# An antibody Fv against a Legionella nuclease-domain protein

The surface this antibody covers is one face of a helix, together with a neighboring strand and nearby loops. It belongs to a PD-(D/E)XK nuclease domain-containing protein from Legionella. Every complex here is a computed model, and every binding outcome is a prediction rather than a measurement.

Target sequence: MKQGGSYANSSGGVLEGLVEFALTKKGFTVVRYKDWKLNPSSYGEELLLKNVPYEGLYKHASATEFVLMSKAYNLNTRIECKWQQVSGSVDEKLPYLFLNCSEKMMEPHIIILLDGGGAKPGAIEWLRDACEKFNIKEASTSKRKIDLMTHVTHNQF

Starting Fv: VH: QVQLVQSGAEVKKPGASVKVSCKVSGYSITGLLIHWVRQAPGKGLEWMGGFYSVYEGAIYAQKFQGRVTMTEDTSTDTAYMELSSLRSEDTAVYYCATSKDYSVTSTGFDPWGQGTLVTVSS VL: QSVVTQPPSVSAAPGQKVTISCSGSSSKIGQYSVSWYQQLPGTAPKLLIYDDDERASGIPDRFSGSKSGTSATLGITGLQTGDEADYYCGTYDTRLKELVFGGGTKLTVL

Predicted structure:
Amino acid sequence: MKQGGSYANSSGGVLEGLVEFALTKKGFTVVRYKDWKLNPSSYGEELLLKNVPYEGLYKHASATEFVLMSKAYNLNTRIECKWQQVSGSVDEKLPYLFLNCSEKMMEPHIIILLDGGGAKPGAIEWLRDACEKFNIKEASTSKRKIDLMTHVTHNQF
Amino acid sequence: QVQLVQSGAEVKKPGASVKVSCKVSGYSITGLLIHWVRQAPGKGLEWMGGFYSVYEGAIYAQKFQGRVTMTEDTSTDTAYMELSSLRSEDTAVYYCATSKDYSVTSTGFDPWGQGTLVTVSS
Amino acid sequence: QSVVTQPPSVSAAPGQKVTISCSGSSSKIGQYSVSWYQQLPGTAPKLLIYDDDERASGIPDRFSGSKSGTSATLGITGLQTGDEADYYCGTYDTRLKELVFGGGTKLTVL
């Protein structure tokens, strides 16, 4: 339930909480990017970094909720979480999100977690098609991928 | 406003179990990270673990692993902490609290329940 | 092995300032966020500071937090008799991989 209440936990934190809890249970070290960058070697090589910056399309500082790094599994994956329970402006922001993912985020793998049930089916379908086209185009070149995940559960991690 | 209301004080004998409840009101327990912290008389705070309803599971402090079980009933918005094989050293006030941040690597617990005194004596 | 250390007590007169430290050689305080709590006698802890230096809602600005190296500090200025309480820091211990609290500091306002 994500109605009202912004003091202890907000509805915007549900997907972030799921990712953190699931990867903590799998043995990953969860740490804020700002703490990690001061002494990266002290945290090991199986990491879930929080609030990781990148330069956005308008050349302003931006951040995603996570970057997942693993030497054991050869992972370097940026994770963006979007949660919306009711129709709203998130639908209109999906093209901007996609352009940031495709053009400004540098990680070889990007995951967009989109849940809450409020995004319009047409917006979701557009985003899915855009990611698929990107992946096909990049498969023979950079091998970069953007994956869209909806209806997110802890079993997907 | 989120409020946490805990069950009443309990007196137990060594070897028994206790199950403390923590009812969430003013908000759904779904999407909250519920922590359990205890405090022996005259002593400091001791984190016991936390349960996240969306994950449907807990992370326990090593000291309590094997003796503690944290569960929830989402239909009643109530969290539970059960501690088994009680000893006199388990006499404490047991608190539930929500996280200001849903992260298991940071503290920012607000609000807290009022506490539940559990007395273990022969 | 004590993971996070606080002085057992501190005291100061009304109107003065005091600091309470939170440090740990095995818990690298500088690596994870620190929070601070006030506990009045017979009550649950009350969040003062989270994420090192962010005041919780309703907490006056005479309470402040900072973190440097392997130590964190709660600062209280303009002491009032109502500030007499136990104070705890909380953080994450990398060795235990658990949330931990300091041992607590009793503040006396004389």

Numbering runs sequentially along each chain. Antibody residues are marked heavy-chain or light-chain, and all others belong to the target.

At the start, heavy-chain Leu33, Tyr52, Tyr55, Ile59 and Val104 surround Phe21 on the target helix, while the light chain reaches Val31, Arg32 and Tyr43. Each round alters the incumbent, the best design so far, and is judged against it.

## The heavy-chain loops and the helix

What should we expect from heavy-chain Y52T + S99D + V104I + T105K? Predicted affinity is far lower. In CDR-H2, heavy-chain Tyr52 lies against Gly17, Leu18 and Phe21 and hydrogen-bonds to the Val14 backbone, a span threonine probably cannot cover. In CDR-H3, heavy-chain Val104 meets Phe21 and Thr24, heavy-chain Thr105 meets Val30, and heavy-chain Ser99 has no lasting contact. The variant cannot be placed reliably, so the blame cannot be divided.

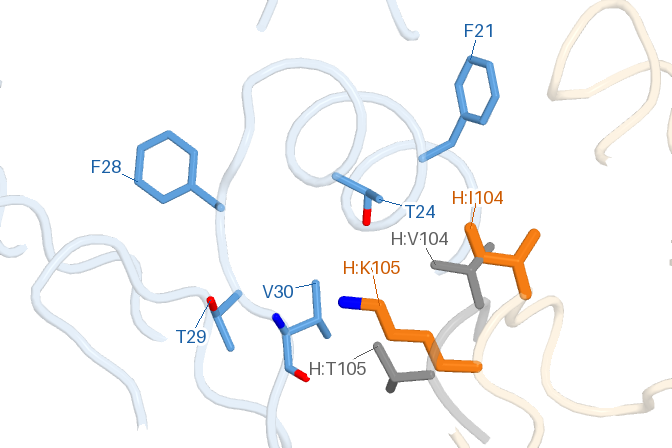
Heavy-chain V104I + T105K beside target Phe21, Thr24 and Val30, with old side chains gray, new ones orange and target residues blue. Dashes in these pictures mark polar contacts in a single prediction; the description keeps to bonds found in a majority of the models.

How does heavy-chain G31S + G50D + G57P + P111S fare? It is expected to hurt badly. Heavy-chain Gly50 and Gly57 only graze Phe21, and the other two positions make no steady contact. No trustworthy complex emerges, but glycine allows tight packing and unusual backbone angles, so aspartate or proline may distort CDR-H2.

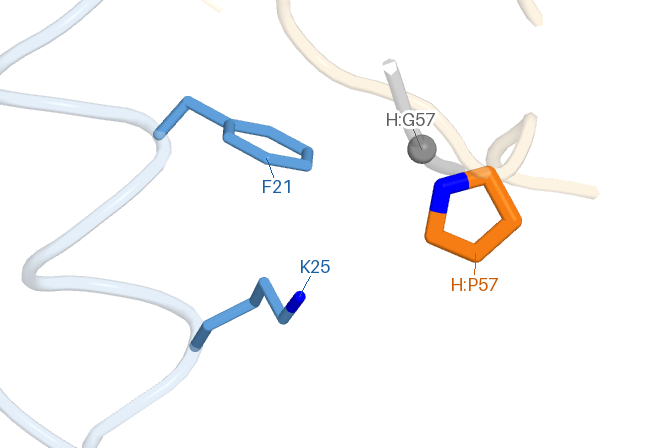
Heavy-chain G57P near target Phe21 and Lys25.

What about heavy-chain Y55F + Y102T + S103A with light-chain S33L? Predicted binding is reduced. In the incumbent, heavy-chain Tyr55 lies along the helix and against His154, heavy-chain Tyr102 covers Gly13 and Gly17, and light-chain Ser33 brushes Arg32. Heavy-chain Ser103 hydrogen-bonds to Glu20 and Lys50, which an alanine side chain cannot do. That is a plausible cost, though the variant's placement is too uncertain to confirm it.

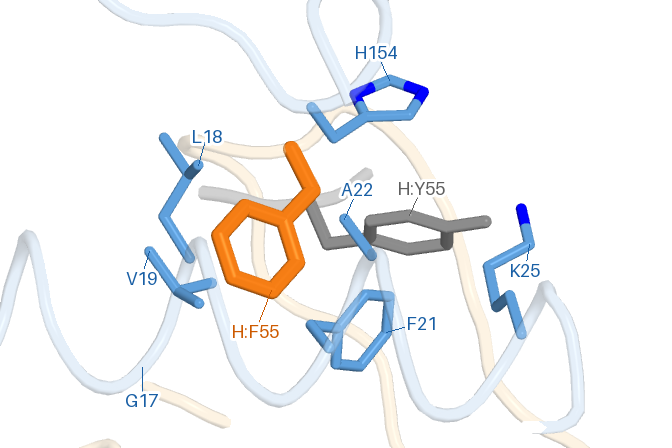
Heavy-chain Y55F among target Leu18, Phe21, Ala22, Lys25 and His154.

Where does heavy-chain G57Y + Y102S + S103I with light-chain S57A take us? It is computed to be strongly unfavorable. CDR-H3 gives up both the ring over the target's glycines and the hydroxyl facing Glu20 and Lys50, while CDR-H2 gains bulk near Phe21. Light-chain Ser57 has no regular partner. Without a dependable model, each explanation remains a guess.

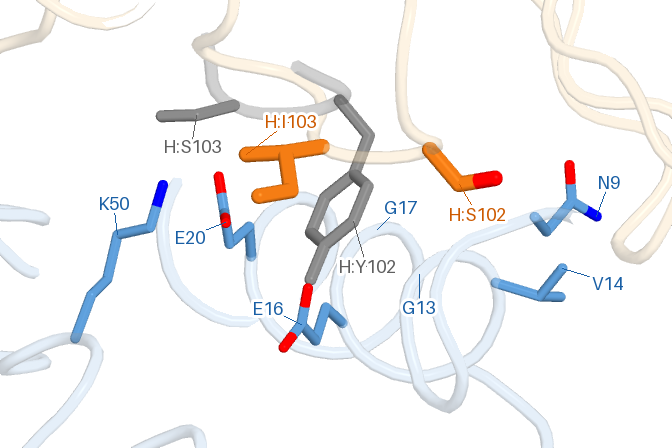
Heavy-chain Y102S + S103I with target Gly13, Gly17, Glu20 and Lys50.

## The light-chain loops and the strand

Does light-chain R95S, alone in CDR-L3, make a difference? Predicted affinity is higher, and this becomes the incumbent. Neither side chain holds a steady target contact. Elsewhere, heavy-chain Val104 gains packing against Val30, and light-chain Lys67 no longer sits close to the like-charged Arg32. The benefit appears indirect, perhaps through loop shape or reduced positive charge.

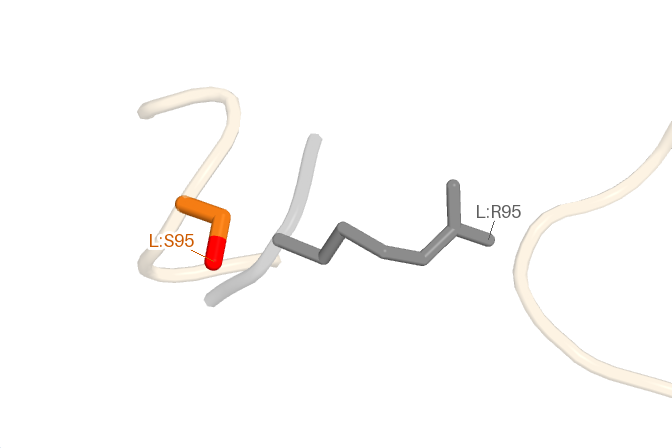
Light-chain R95S, with no target residue near enough to draw.

What follows from heavy-chain F51Y with light-chain K97N? The pair is predicted to diminish binding sharply. Heavy-chain Phe51 only skims Phe21, while light-chain Lys97 rests on Gly27 in the loop after the helix. The added hydroxyl might disturb CDR-H2, or the shorter asparagine might lose reach, but no convincing complex is available to decide.

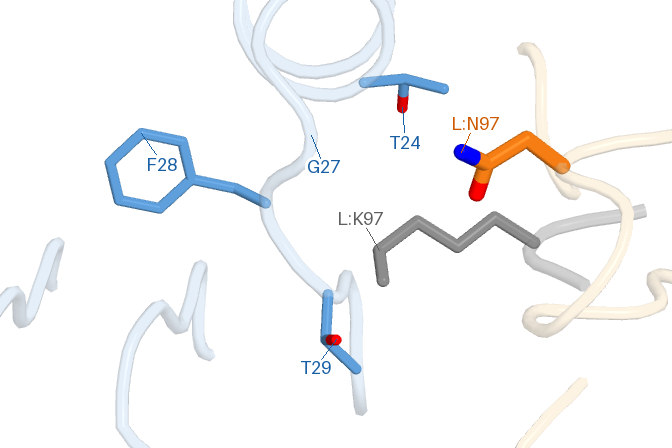
Light-chain K97N beside target Thr24, Gly27, Phe28 and Thr29.

Which way does light-chain I29V + Y32M, in CDR-L1, move things? Predicted binding is improved, and both substitutions carry forward. Light-chain position 29 has no steady contact before or after. Methionine keeps the tyrosine's packing against Val31 and Tyr43 but loses its contact with Val30, including a hydrogen bond to the backbone. The Fv shifts, light-chain Asp52 forms a salt bridge with Arg32, and heavy-chain Ser103 releases Lys50. These mixed changes do not clearly explain the gain.

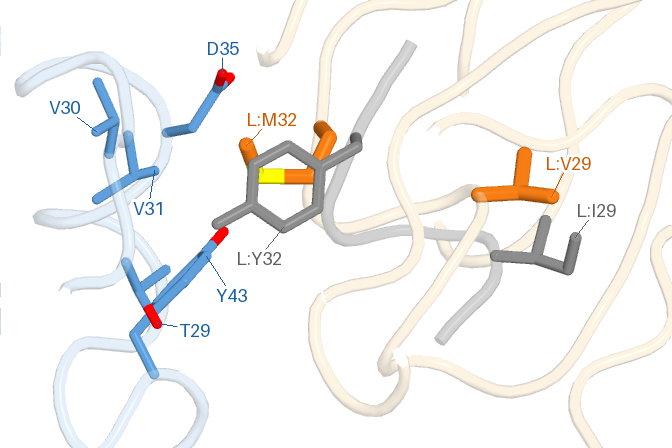
Light-chain I29V + Y32M near target Val30, Val31 and Tyr43.

## The center of the interface and its rim

How would you judge heavy-chain G31N with light-chain D51E + A56H + K97N? The set is expected to hurt. At light-chain position 97, a hydrogen bond moves from the backbone of Gly27 to that of Phe28, while the other sites have little or no contact. The Fv shifts, taking heavy-chain Leu33 off Phe21 and heavy-chain Tyr52 off Val14 and Gly17. Light-chain K97N has now appeared in two losing sets, though never alone.

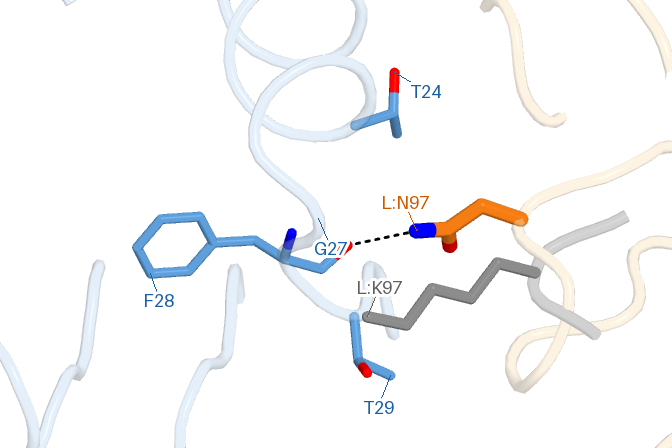
Light-chain K97N with target Gly27, Phe28 and Thr29.

What do two tryptophans do, in heavy-chain Y52W with light-chain M32W? Predicted affinity is much lower. The outgoing tyrosine fits against Gly17, Leu18 and Phe21, and the methionine against Val31 and Tyr43. Either site may be too tight for an indole ring, but the variant has no reliable placement to inspect.

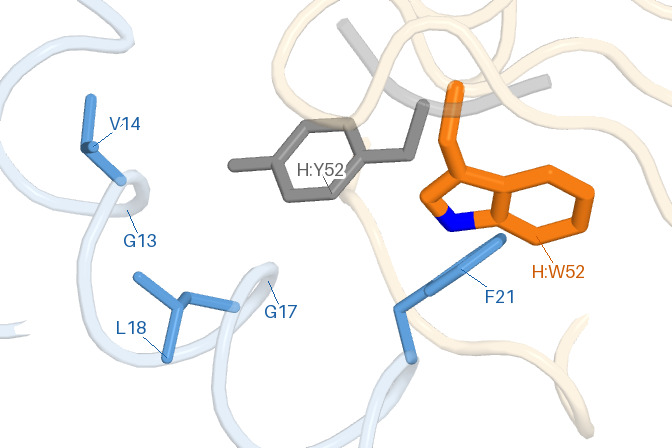
Heavy-chain Y52W facing target Val14, Gly17, Leu18 and Phe21.

And heavy-chain S28N + G31L + Y55F with light-chain S33D? Predicted binding is essentially unchanged, so the incumbent stays. Light-chain Asp33 turns a glancing contact with Arg32 into a salt bridge. Heavy-chain Phe55 keeps Leu18 and Phe21 and gains Gly17, but leaves Ala22 and Lys25 as the Fv shifts. The CDR-H1 substitutions add only a faint touch on Tyr7. The new charge pair may offset lost helix contacts.

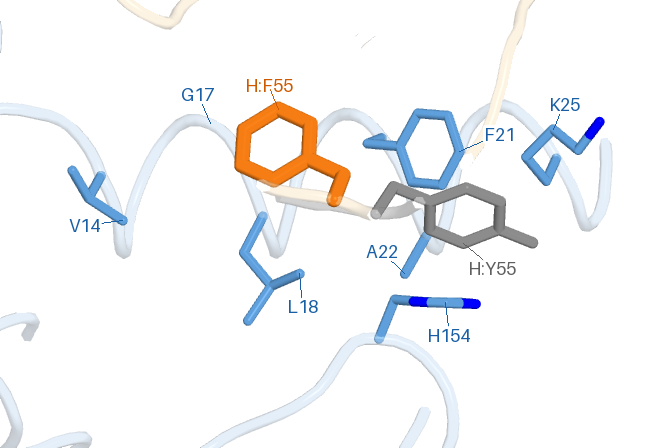
Heavy-chain Y55F alongside target Gly17, Leu18, Phe21 and His154.

What happens when heavy-chain S103R and light-chain T94D each add a charge? The combination is computed to be highly unfavorable. Arginine still touches Glu20, but loses serine's hydrogen bond and brings positive charge close to Lys50. Aspartate gains a hydrogen bond to Thr29, which threonine only brushed, and the Fv shifts. Repulsion from Lys50 is a plausible culprit: an acidic target residue need not welcome a basic partner when a lysine sits beside it.

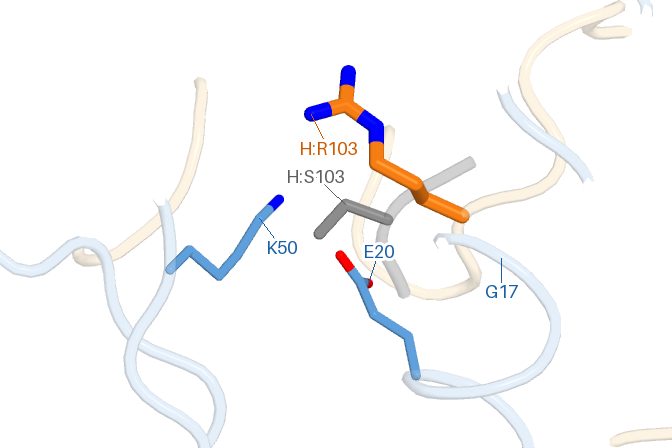
Heavy-chain S103R with target Gly17, Glu20 and Lys50.

## CDR-H3 and its light-chain neighbors

What comes of heavy-chain G108A with light-chain Q31A? The pair is predicted to boost binding and joins the incumbent. Light-chain Ala31 still leans on Tyr43, though the glutamine's hydrogen bonds to Ser42 and Tyr43 disappear. Heavy-chain position 108 stays without steady contact, but alanine may stiffen CDR-H3. In the shifted complex, heavy-chain Thr105 hydrogen-bonds to Glu20, heavy-chain Asp101 is no longer near Glu20, and light-chain Asp52 is no longer near Asp35. Relief of repulsion may contribute.

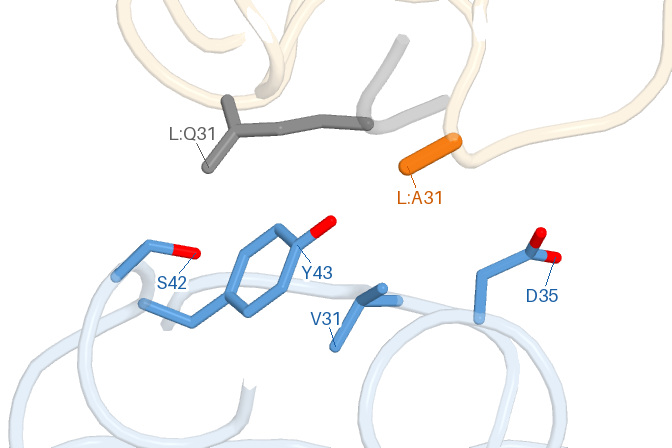
Light-chain Q31A near target Asp35, Ser42 and Tyr43.

How much does one methyl group matter in light-chain T94S? Predicted affinity is lower. Both residues only skim Thr29, Val30 and Tyr43, so local contacts offer no explanation. Farther away, heavy-chain Tyr52 loses Val14 and Leu18, and heavy-chain Val54 loses Val14, suggesting an indirect effect.

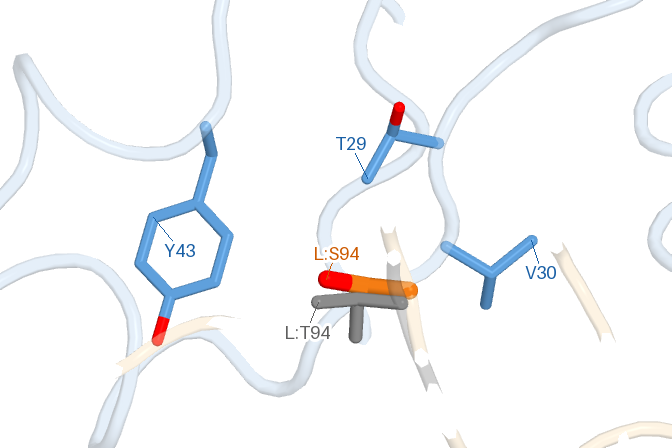
Light-chain T94S beside target Thr29, Val30 and Tyr43.

What is your guess for heavy-chain S103K with light-chain A31Y? Predicted binding is greatly reduced. The tyrosine keeps contact with Tyr43 and adds a backbone hydrogen bond to Arg32. The lysine gains a salt bridge with Glu16 but, like arginine, gives up the Glu20 hydrogen bond and approaches Lys50. The repetition points toward heavy-chain position 103 without isolating it.

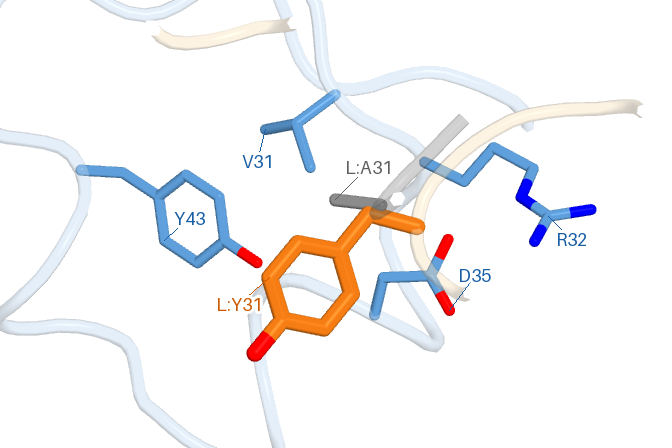
Light-chain A31Y with target Val31, Arg32, Asp35 and Tyr43.

## From Arg32 across to His154

How does heavy-chain L33V combine with light-chain M32Y + S33D + T94S? The set is expected to help, and all four substitutions are kept. Heavy-chain Val33 maintains contact with Phe21, light-chain Tyr32 regains its hydrogen bond to the Val30 backbone, and light-chain Asp33 forms a salt bridge with Arg32. Heavy-chain Ser103 also recovers Lys50. Light-chain Ser94 remains marginal to the interface, and its earlier predicted cost may be outweighed or absent among these new neighbors.

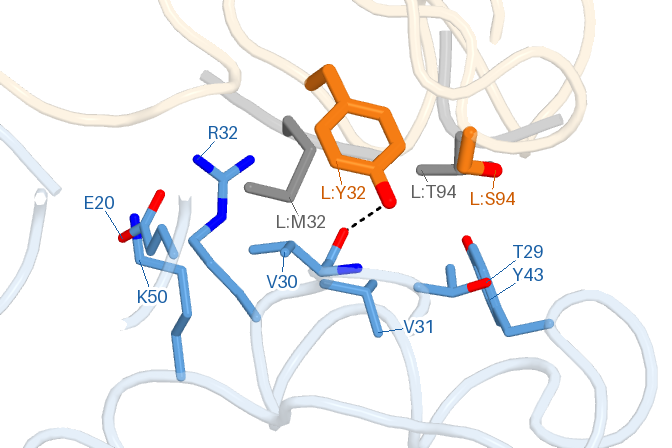
Light-chain M32Y + T94S near target Thr29, Val30, Val31 and Tyr43.

What does removing a CDR-H2 charge with heavy-chain E56N do? Predicted affinity is about the same, and the incumbent stands. Either side chain just grazes His154. Heavy-chain Tyr55 takes over the contacts that heavy-chain Tyr52 made with Val14 and Gly17, which may explain the even result.

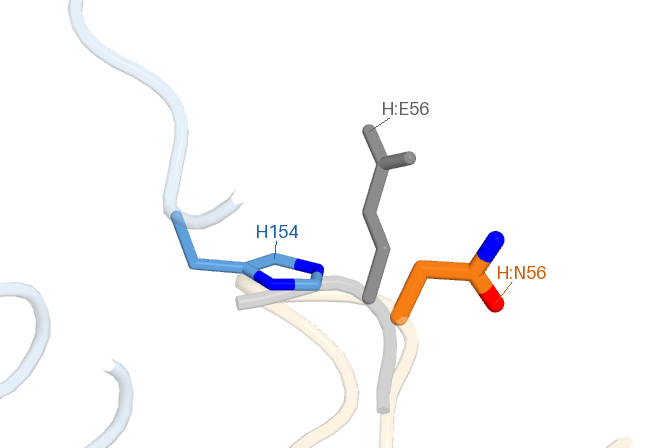
Heavy-chain E56N beside target His154.

## The whole interface

The best design overall carries heavy-chain L33V + G108A and light-chain I29V + Q31A + S33D + T94S + R95S. Its predicted binding is far better than the starting design's, and its interface is modeled with confidence.

Final Fv: VH: QVQLVQSGAEVKKPGASVKVSCKVSGYSITGLVIHWVRQAPGKGLEWMGGFYSVYEGAIYAQKFQGRVTMTEDTSTDTAYMELSSLRSEDTAVYYCATSKDYSVTSTAFDPWGQGTLVTVSS VL: QSVVTQPPSVSAAPGQKVTISCSGSSSKVGAYDVSWYQQLPGTAPKLLIYDDDERASGIPDRFSGSKSGTSATLGITGLQTGDEADYYCGTYDSSLKELVFGGGTKLTVL

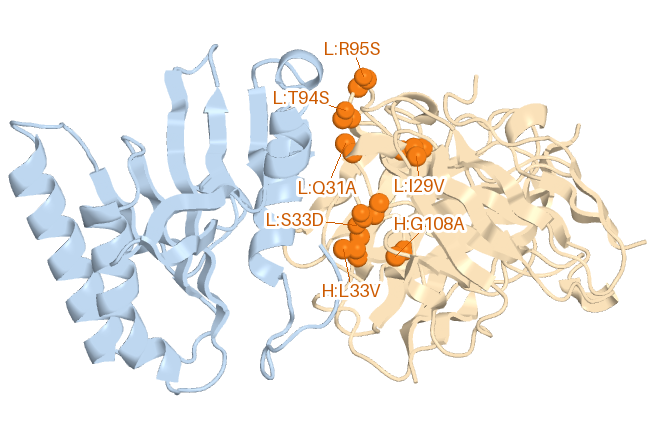
The whole final complex, with the target pale blue, the binder pale orange and side chains that differ from the start as orange spheres.

So what does this target want? On the helix, the predictions favor a hydrophobic cradle around Leu18 and Phe21, with aromatic rings at heavy-chain positions 52 and 55 and aliphatic side chains at heavy-chain positions 33, 54, 59 and 104. Facing Glu20 and Lys50, they favor the small, neutral hydroxyl of heavy-chain Ser103, since every set replacing it loses ground.

Along the strand, the favored design places light-chain Tyr32 against Val30 and Val31, where methionine also serves. Light-chain Asp33 pairs with Arg32, light-chain Lys97 lies over the Gly27 loop, and alanine suffices at light-chain position 31. Away from direct contact, serine is preferred to arginine at light-chain position 95.

The predictions argue against positive charge at heavy-chain position 103, shrinking or enlarging heavy-chain Tyr52, replacing the CDR-H2 glycines, and asparagine at light-chain position 97. Each of these cautions is an inference from substitutions made in combination.